# Mutations in a nanobody designed against a DnaD domain-containing protein

The target is a DnaD domain-containing protein from Bacillales.

Target sequence: MKENNKNRTVQGETPEERFKELHGTTIEEWHEQQFKAKTGMSSEEWYINKVKSSTPIDFIEEHYGIITEDDRKLIKDLQTMGLNDEVIYVLLDYENIFSSIGRVHLLVKEMGEHWLKENINTIEKAIAYVKEQQRKERASNASILKLDTLK

Starting nanobody, numbered sequentially along the chain: QVQLQESGGGLVQPGSSLRLSCAASGFLFALTNMHWVRQAPGKGPEWVSIILGVSGLTNYATSVKGRFSISRDNPSKTLYLQMNSLRPEDSAVYYCARGNPDSTDSVETLDAVDYRGQGTQVTVSS

Co-folded model of the target and the binder:
């Protein structure tokens, strides 16, 4: 059961329950609907379009403000490996490439090789892979989340 | 792989402002709901705020509503918490926290968080 007992009104319903009664959706569903009505696309479709209209260089410049020669070499190495630019964009967004040390770039290259082996060759597959890794991390991190600090 | 690194905490007087930052990596930040949670010494954790991924919709715990503002910069994968009109009861370790990748449930609870950083200390002296 969803834990909606918190913040109950004097009438005995949560704001979330009231919202759903009024609008026929959860708050999250309503906002996704509003976003789709405003933009014509879901949040994931919006992200896919952003990636398709961008380059890996654009990602690095947006995220770090400047692109280094090492960053250019990283992108070139990933391309030479066989990854297309759209997948490289998502890989860079997923991994932390910040570093003046080469070790972080090595980890990104290792993930790139893994994505090739797993046939992660589209944006949709890359997003699905990352979401699945987060689900696995949540399951394996249950002891961290169960520390009294978060319950 | 997942990294959330908070910064910007400190010792301040009541009524002051602070801005917390959180650098994120290891997940698709732009598609992920992000939270702030806090924990005062000897107390249980308290959910503070959420910002949704692409839409950027925000919400807050009643104890901070009107004083705190959450924001995000998706290109830089950075989450922020602007804290105004700080009170002694706001003293806590503040954690940047990642939301569940499935967005099907209420997200204004501690149960919606699946990873947190190491935290940054905020102390509001009386």
């Amino acid at each position: 059961m969803k834990e909606n007992n918190k913040n109950r009104t004097v009438q005995g319903e949560t704001p979330e329950e009231r919202f759903k009664e009024l609008h026929g959706t959860t708050i999250e569903e309503w906002h996704e609907q509003q976003f789709k009505a405003k933009t014509g696309m879901s949040s994931e479709e919006w992200y896919i379009n952003k990636v398709k209209s961008s380059t890996p260089i654009d990602f690095i410049e947006e995220h770090y403000g400047i692109i280094t020669e090492d960053d250019r070499k990283l992108i070139k190495d990933l391309q030479t490996m066989g990854l297309n630019d759209e997948v490289i964009y998502v890989l860079l967004d997923y991994e932390n490439i910040f570093s003046s040390i080469g070790r972080v770039h090595l980890l990104v290259k290792e993930m790139g090789e893994h994505w090739l082996k797993e046939n992660i060759n589209t944006i949709e597959k890359a997003i699905a892979y990352v979401k699945e890794q987060q689900r696995k991390e949540r399951a394996s991190n249950a002891s961290i989340l169960k520390l009294d600090t978060l319950k | 792989q997942v990294q959330l690194q908070e910064s910007g905490g400190g010792l301040v007087q009541p009524g002051s402002s602070l801005r917390l930052s959180c650098a994120a990596s290891g997940f698709l930040f732009a598609l992920t709901n992000m939270h702030w949670v806090r924990q005062a010494p000897g107390k249980g954790p308290e959910w503070v705020s959420i910002i949704l991924g692409v839409s950027g919709l925000t919400n807050y715990a009643t104890s901070v509503k009107g004083r705190f503002s959450i924001s995000r910069d998706n290109p830089s994968k950075t989450l922020y918490l602007q804290m105004n009109s700080l009170r002694p009861e706001d003293s806590a370790v503040y954690y940047c926290a990642r939301g569940n990748p499935d967005s099907t449930d209420s997200v204004e609870t501690l149960d919606a968080v699946d990873y947190r950083g190491q935290g940054t200390q905020v102390t509001v002296s009386s």

All structures and binding outcomes here are computational predictions, not measurements.

(1) In the p.Ser55Ile, p.Asp102Ala mutant, predicted recognition of the target is far poorer than in the starting design, which remains the current lead. Ser55 in CDR2 only grazes target Phe35, whereas Asp102 in CDR3 forms a salt bridge with target Arg135. Alanine cannot supply that charge, but the mutant has no reliable modelled pose, and the effects of the two mutations cannot be separated.

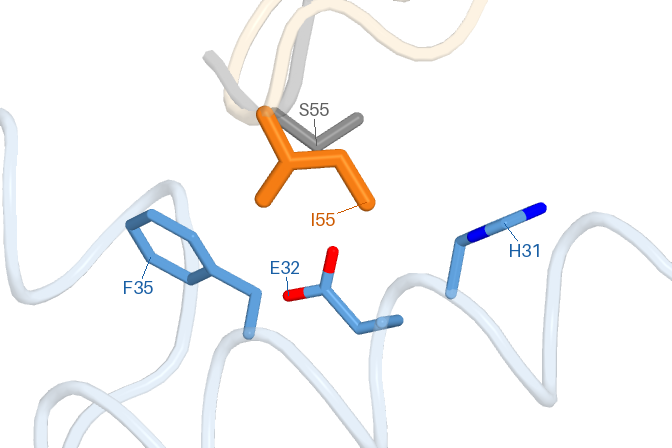
Close-up of p.Ser55Ile laid onto the lead's pose, with the old side chain gray, the new one orange, and target His31, Glu32 and Phe35 blue. Each close-up shows one of several predicted models, with close polar atoms joined by dashes; a bond that most other predictions lack is treated as absent in the text.

(2) The p.Gly26Val, p.Asp105Trp mutant underperforms the current lead in predicted binding and is dropped. Gly26 in CDR1 shares a backbone-to-backbone hydrogen bond with target Tyr94, and Asp105 in CDR3 rests against target Lys2. Both replacements add hydrophobic bulk, but their contacts are uncertain, and either could be responsible.

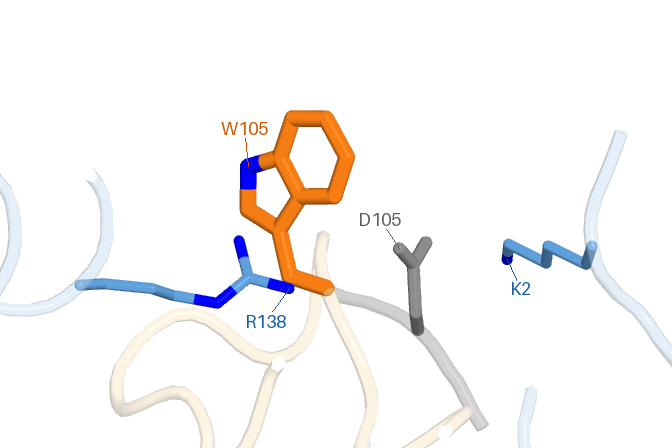
p.Asp105Trp laid onto the lead's pose, with target Lys2 and Arg138.

(3) Relative to the current lead, p.Pro101Asp weakens the predicted interaction and is not kept. Pro101 in CDR3 lies against target Gln134. The mutant cannot be placed with confidence, but aspartate may be too polar for this contact, or may repel the binder's adjacent Asp102.

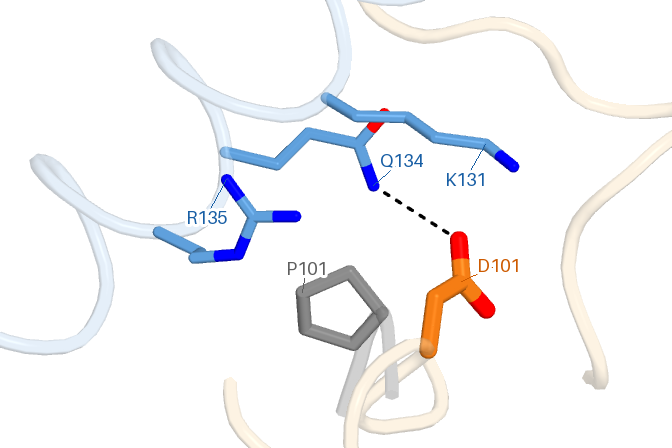
p.Pro101Asp with target Lys131, Gln134 and Arg135.

(4) The predicted outcome of p.Arg98His for target engagement is a loss, so arginine stays. Arg98 in CDR3 runs along target Gln134 and forms a salt bridge with target Glu137. Histidine is shorter and mostly uncharged, so it probably cannot maintain that pairing, although no dependable pose confirms this.

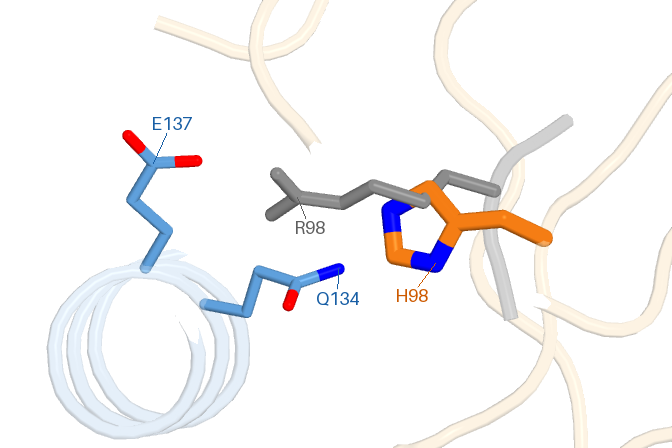
p.Arg98His with target Gln134 and Glu137.

(5) For the p.Asp102Leu mutant, computed binding strength shrinks sharply, and the current lead stands. Leucine's contacts are unresolved, but it lacks the carboxylate that pairs with target Arg135. This single mutation shows that binder position 102 is sensitive on its own, plausibly because a hydrophobic group suits its charged surroundings poorly.

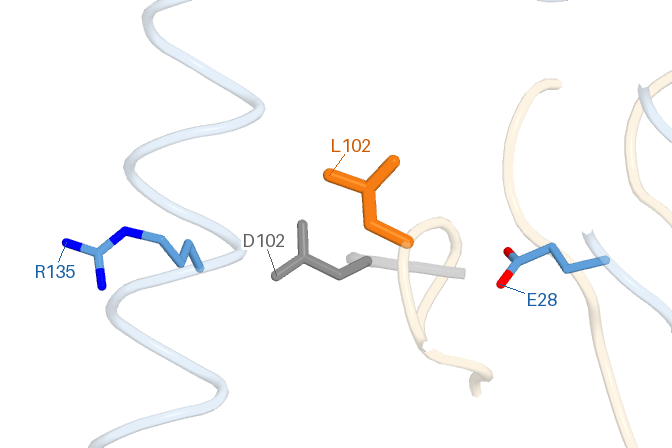
p.Asp102Leu with target Glu28 and Arg135.

(6) Under p.Leu57Asn, predicted binding is essentially unaffected, and the mutation is not carried forward. Leu57 in CDR2 leans on target His31, and asparagine keeps that contact while adding a hydrogen bond. In the binder's framework, Lys77 gains a salt bridge with target Asp93, while Pro45 leaves target Leu150. The added polar contacts bring no net benefit.

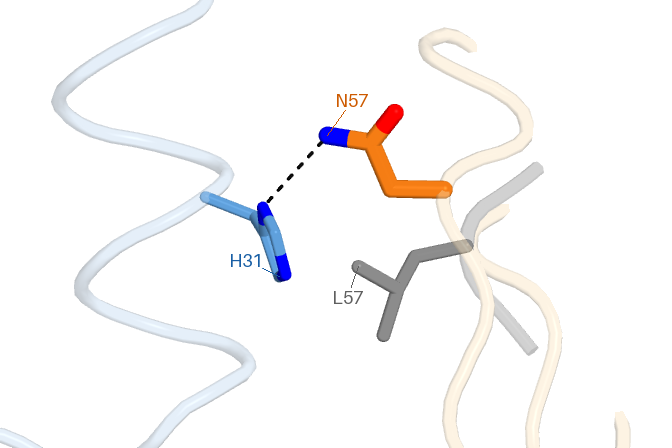
p.Leu57Asn with target His31.

(7) In the p.Gly26Asp mutant, modelled recognition of the target is poorer, so glycine is retained. With no trustworthy pose, the fate of the backbone hydrogen bond to target Tyr94 is unknown. A side chain may restrict a CDR1 conformation that glycine allows, and an acidic one may also be unwelcome near target Glu95.

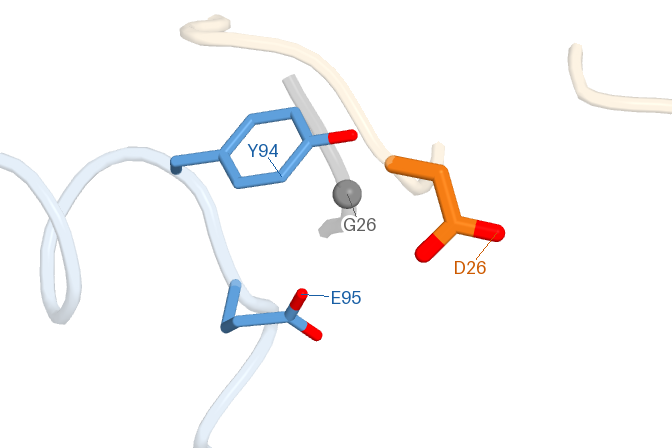
p.Gly26Asp with target Tyr94 and Glu95.

(8) The p.Leu31Phe, p.Asp105Thr mutant falls far short of the current lead in predicted binding and is discarded. Leu31 in CDR1 nestles among target Ser43, Tyr47 and Ile127, while binder Asp105 touches target Lys2. A phenyl ring could crowd the leucine's site, but the new arrangement is uncertain and the threonine may share the blame.

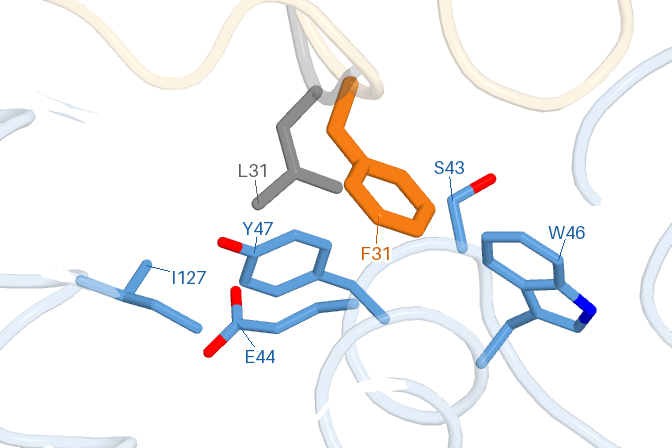
p.Leu31Phe laid onto the lead's pose, with target Ser43, Trp46, Tyr47 and Ile127.

(9) Relative to the current lead, p.Arg98Gly makes the computed interaction weaker and is set aside. Glycine has no side chain to lay against target Gln134 or pair with target Glu137, and it may loosen CDR3. No reliable pose emerges, but together with the histidine result, this suggests that arginine's reach and charge matter.

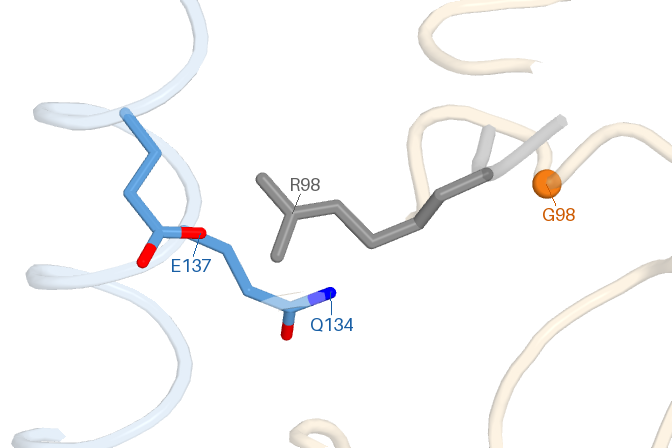
p.Arg98Gly with target Gln134 and Glu137.

(10) The expected outcome of p.Ser103His for engagement is no appreciable change, and serine remains. Both residues only skim target Glu28 from CDR3, so this position appears to contribute little directly. Framework Pro75 loses its contact with target Glu62 at no evident cost.

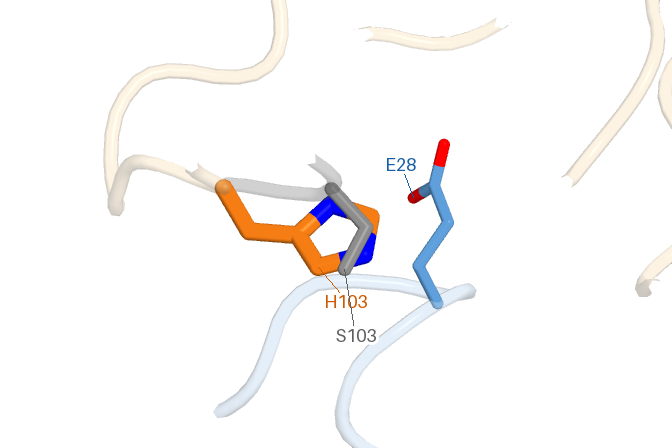
p.Ser103His with target Glu28.

(11) For the p.Leu31Ala mutant, predicted binding strength drops steeply, so leucine stays. Although the mutant's placement is uncertain, a methyl group presumably cannot fill the space among target Ser43, Tyr47 and Ile127. The phenylalanine result is consistent with a site that fits leucine closely, though that mutant carries a second change.

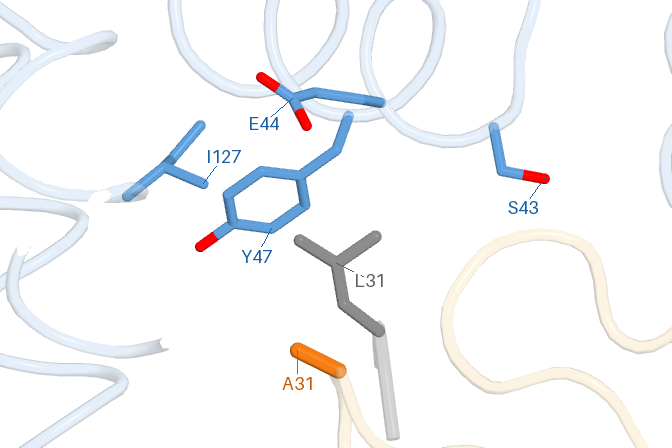
p.Leu31Ala with target Ser43, Tyr47 and Ile127.

(12) Under p.Pro101Leu, modelled binding is about the same, and the current lead is unchanged. Leucine keeps proline's contact with target Gln134 and also reaches target Lys131. The pose shifts: binder Leu28 meets target Tyr47, while binder Leu31, Pro45 and Asp102 lose their respective contacts with target Ile127, Leu150 and Arg135. Set beside the aspartate result, this suggests that position 101 needs nonpolar character more than proline's ring. It also suggests that the Asp102 salt bridge can be compensated for, so that bridge alone may not explain the sensitivity of position 102.

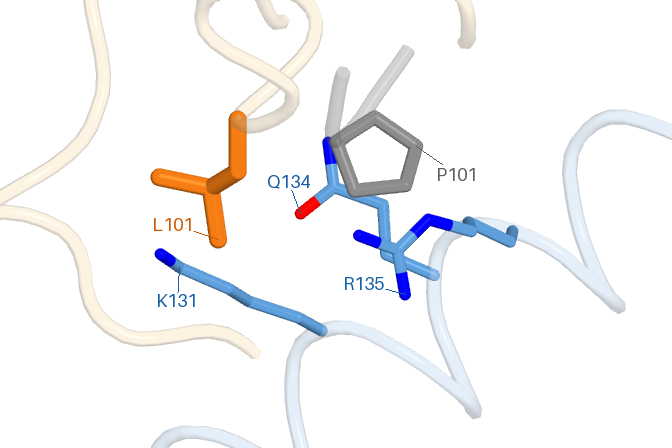
p.Pro101Leu with target Lys131, Gln134 and Arg135.

(13) In the p.Val54Asn, p.Asp105Ser mutant, predicted recognition is poorer, and neither mutation is kept. Val54 in CDR2 sits on a largely aromatic patch of target Phe35, Ser43 and Trp46, and binder Asp105 adjoins target Lys2. A polar amide may suit that patch less well than valine, but the new contacts are unknown and neither change is tested alone.

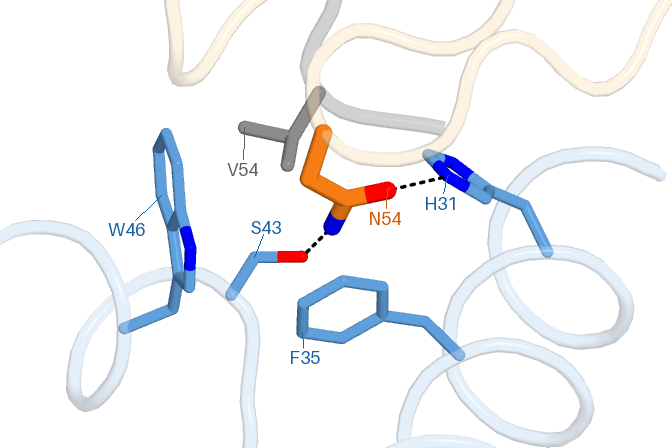
p.Val54Asn with target His31, Phe35, Ser43 and Trp46.

(14) The p.Asn100Arg mutant underperforms the current lead in computed binding and is dropped. Asn100 in CDR3 lies against target Arg138. A longer, positively charged side chain could crowd or repel that arginine, though there is no dependable pose to check.

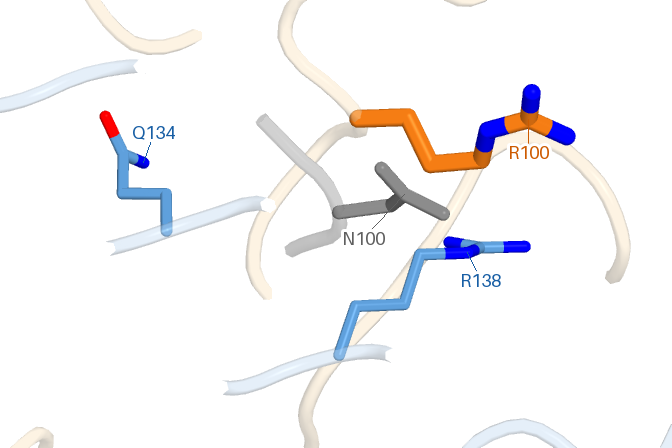
p.Asn100Arg with target Gln134 and Arg138.

(15) Relative to the current lead, p.Asp102Tyr with p.Asp105Tyr makes the predicted interaction much weaker, so both aspartates stay. These CDR3 residues meet target Arg135 and Lys2, respectively, and their bulky, neutral replacements cannot be reliably positioned. Every mutant lacking Asp102 fares very poorly, which points to that position without excluding a contribution from 105.

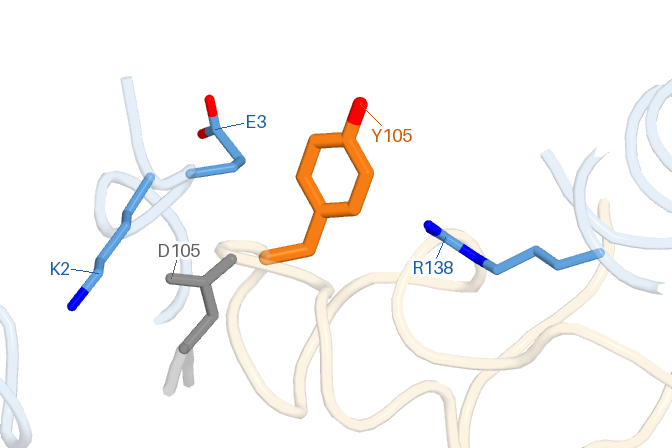
p.Asp105Tyr laid onto the lead's pose, with target Lys2, Glu3 and Arg138.

(16) The predicted outcome of p.Leu52Tyr for engagement is an improvement, and this mutant becomes the current lead. Leu52 in CDR2 scarcely reaches target His31, whereas tyrosine settles against it, probably because the larger ring spans the gap. Binder Ser25 also gains a hydrogen bond to target Asn96, and binder Leu28 meets target Tyr47. Binder Pro45 and Val107 lose contact with target Leu150 and Glu28, respectively.

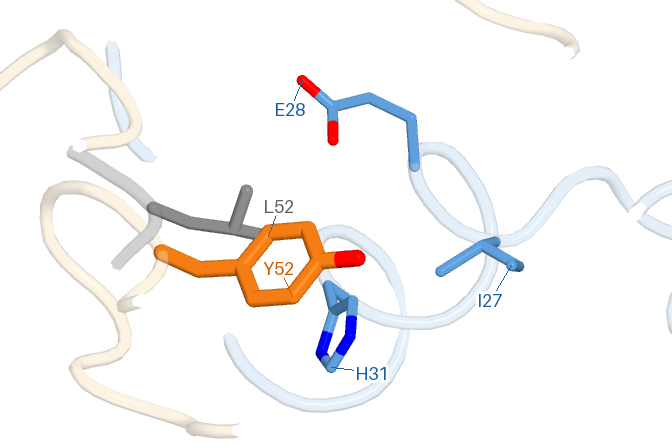
p.Leu52Tyr with target Ile27, Glu28 and His31.

(17) For the p.Leu57Ser mutant, built on the Tyr52 lead, predicted binding strength grows, making it the current lead. Leucine rests on target His31, while serine only brushes it. Binder Ser25 also loses its hydrogen bond to target Asn96, and binder Leu31 parts from target Ser43, so the contacts do not explain the gain. One possibility is that a smaller residue leaves more room for the binder's Tyr52 at the same histidine.

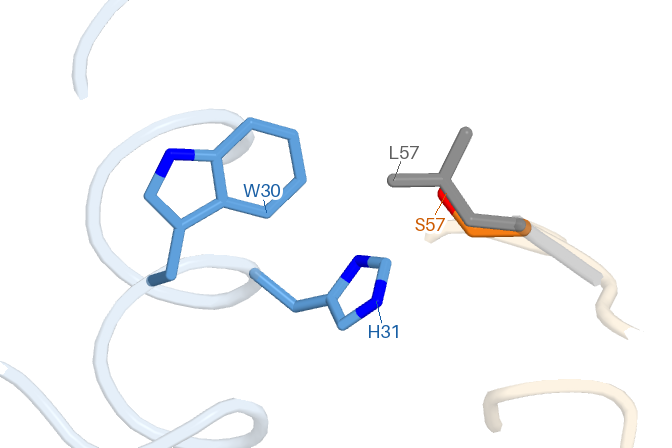
p.Leu57Ser with target Trp30 and His31.

(18) Under p.Ser103Gly and p.Val107Ser, predicted binding is better than in the current lead, and both CDR3 mutations are kept. Ser103 has no stable target contact, and glycine just grazes target Glu28. Val107 presses on target Ile27, whereas serine lightly touches target Glu16, Ile27 and Glu28. Binder Tyr52, Ser57 and Pro101 gain contacts with target Glu28, His31 and Lys131, respectively, while target Arg138 loses its contact with binder Asn100 and a salt bridge with binder Asp102. The smaller residues may let the loop settle differently, but neither can be credited alone.

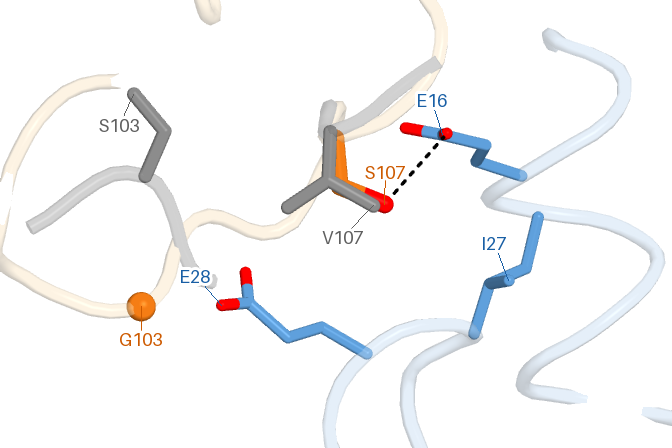
p.Ser103Gly and p.Val107Ser with target Glu16, Ile27 and Glu28.

The best design overall carries p.Leu52Tyr, p.Leu57Ser, p.Ser103Gly and p.Val107Ser. Its interface is modelled with confidence, and its predicted binding is far better than that of the starting nanobody.

Final sequence: QVQLQESGGGLVQPGSSLRLSCAASGFLFALTNMHWVRQAPGKGPEWVSIIYGVSGSTNYATSVKGRFSISRDNPSKTLYLQMNSLRPEDSAVYYCARGNPDGTDSSETLDAVDYRGQGTQVTVSS

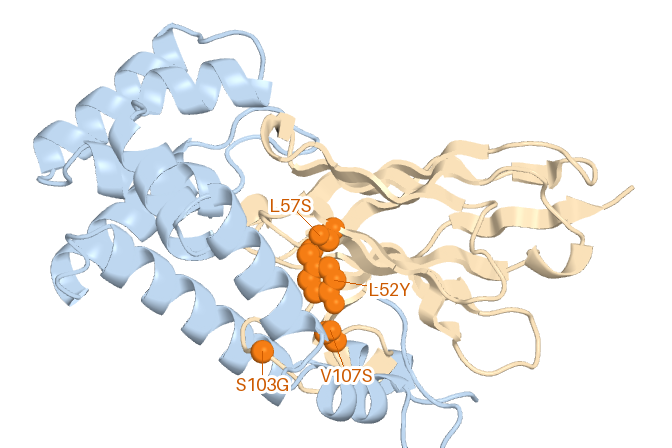
The final complex, with the target pale blue, the binder pale orange, and side chains that differ from the start as orange spheres.

The predictions favor a binder that combines well-fitted nonpolar contacts in CDR1 and CDR2 with complementary charges in CDR3. In CDR1, this means glycine at 26, bonded to the backbone of target Tyr94, and leucine at 31, against target Tyr47 and Ile127. Binder Leu28, untested here, covers a neighboring target patch that includes Val90, Tyr94 and Val130. In CDR2, the favored design has an aromatic side chain at 52 against target Glu28 and His31, and keeps valine at 54 on target Phe35 and Trp46. Alongside Tyr52, a small serine is preferred at 57, where it hydrogen-bonds to target His31 in the final model.

In CDR3, the predictions favor Arg98 opposite target Glu137, Asp102 opposite target Arg135, and a nonpolar proline or leucine at 101 against target Gln134. Glycine at 103 and serine at 107 are supported only as a pair, and position 105, never mutated alone, remains unresolved. The changes to avoid most are shrinking Leu31 to alanine and replacing Asp102 with a hydrophobic residue. The predictions also disfavor removing Arg98, placing aspartate at 26 or 101, and introducing arginine at 100 beside target Arg138.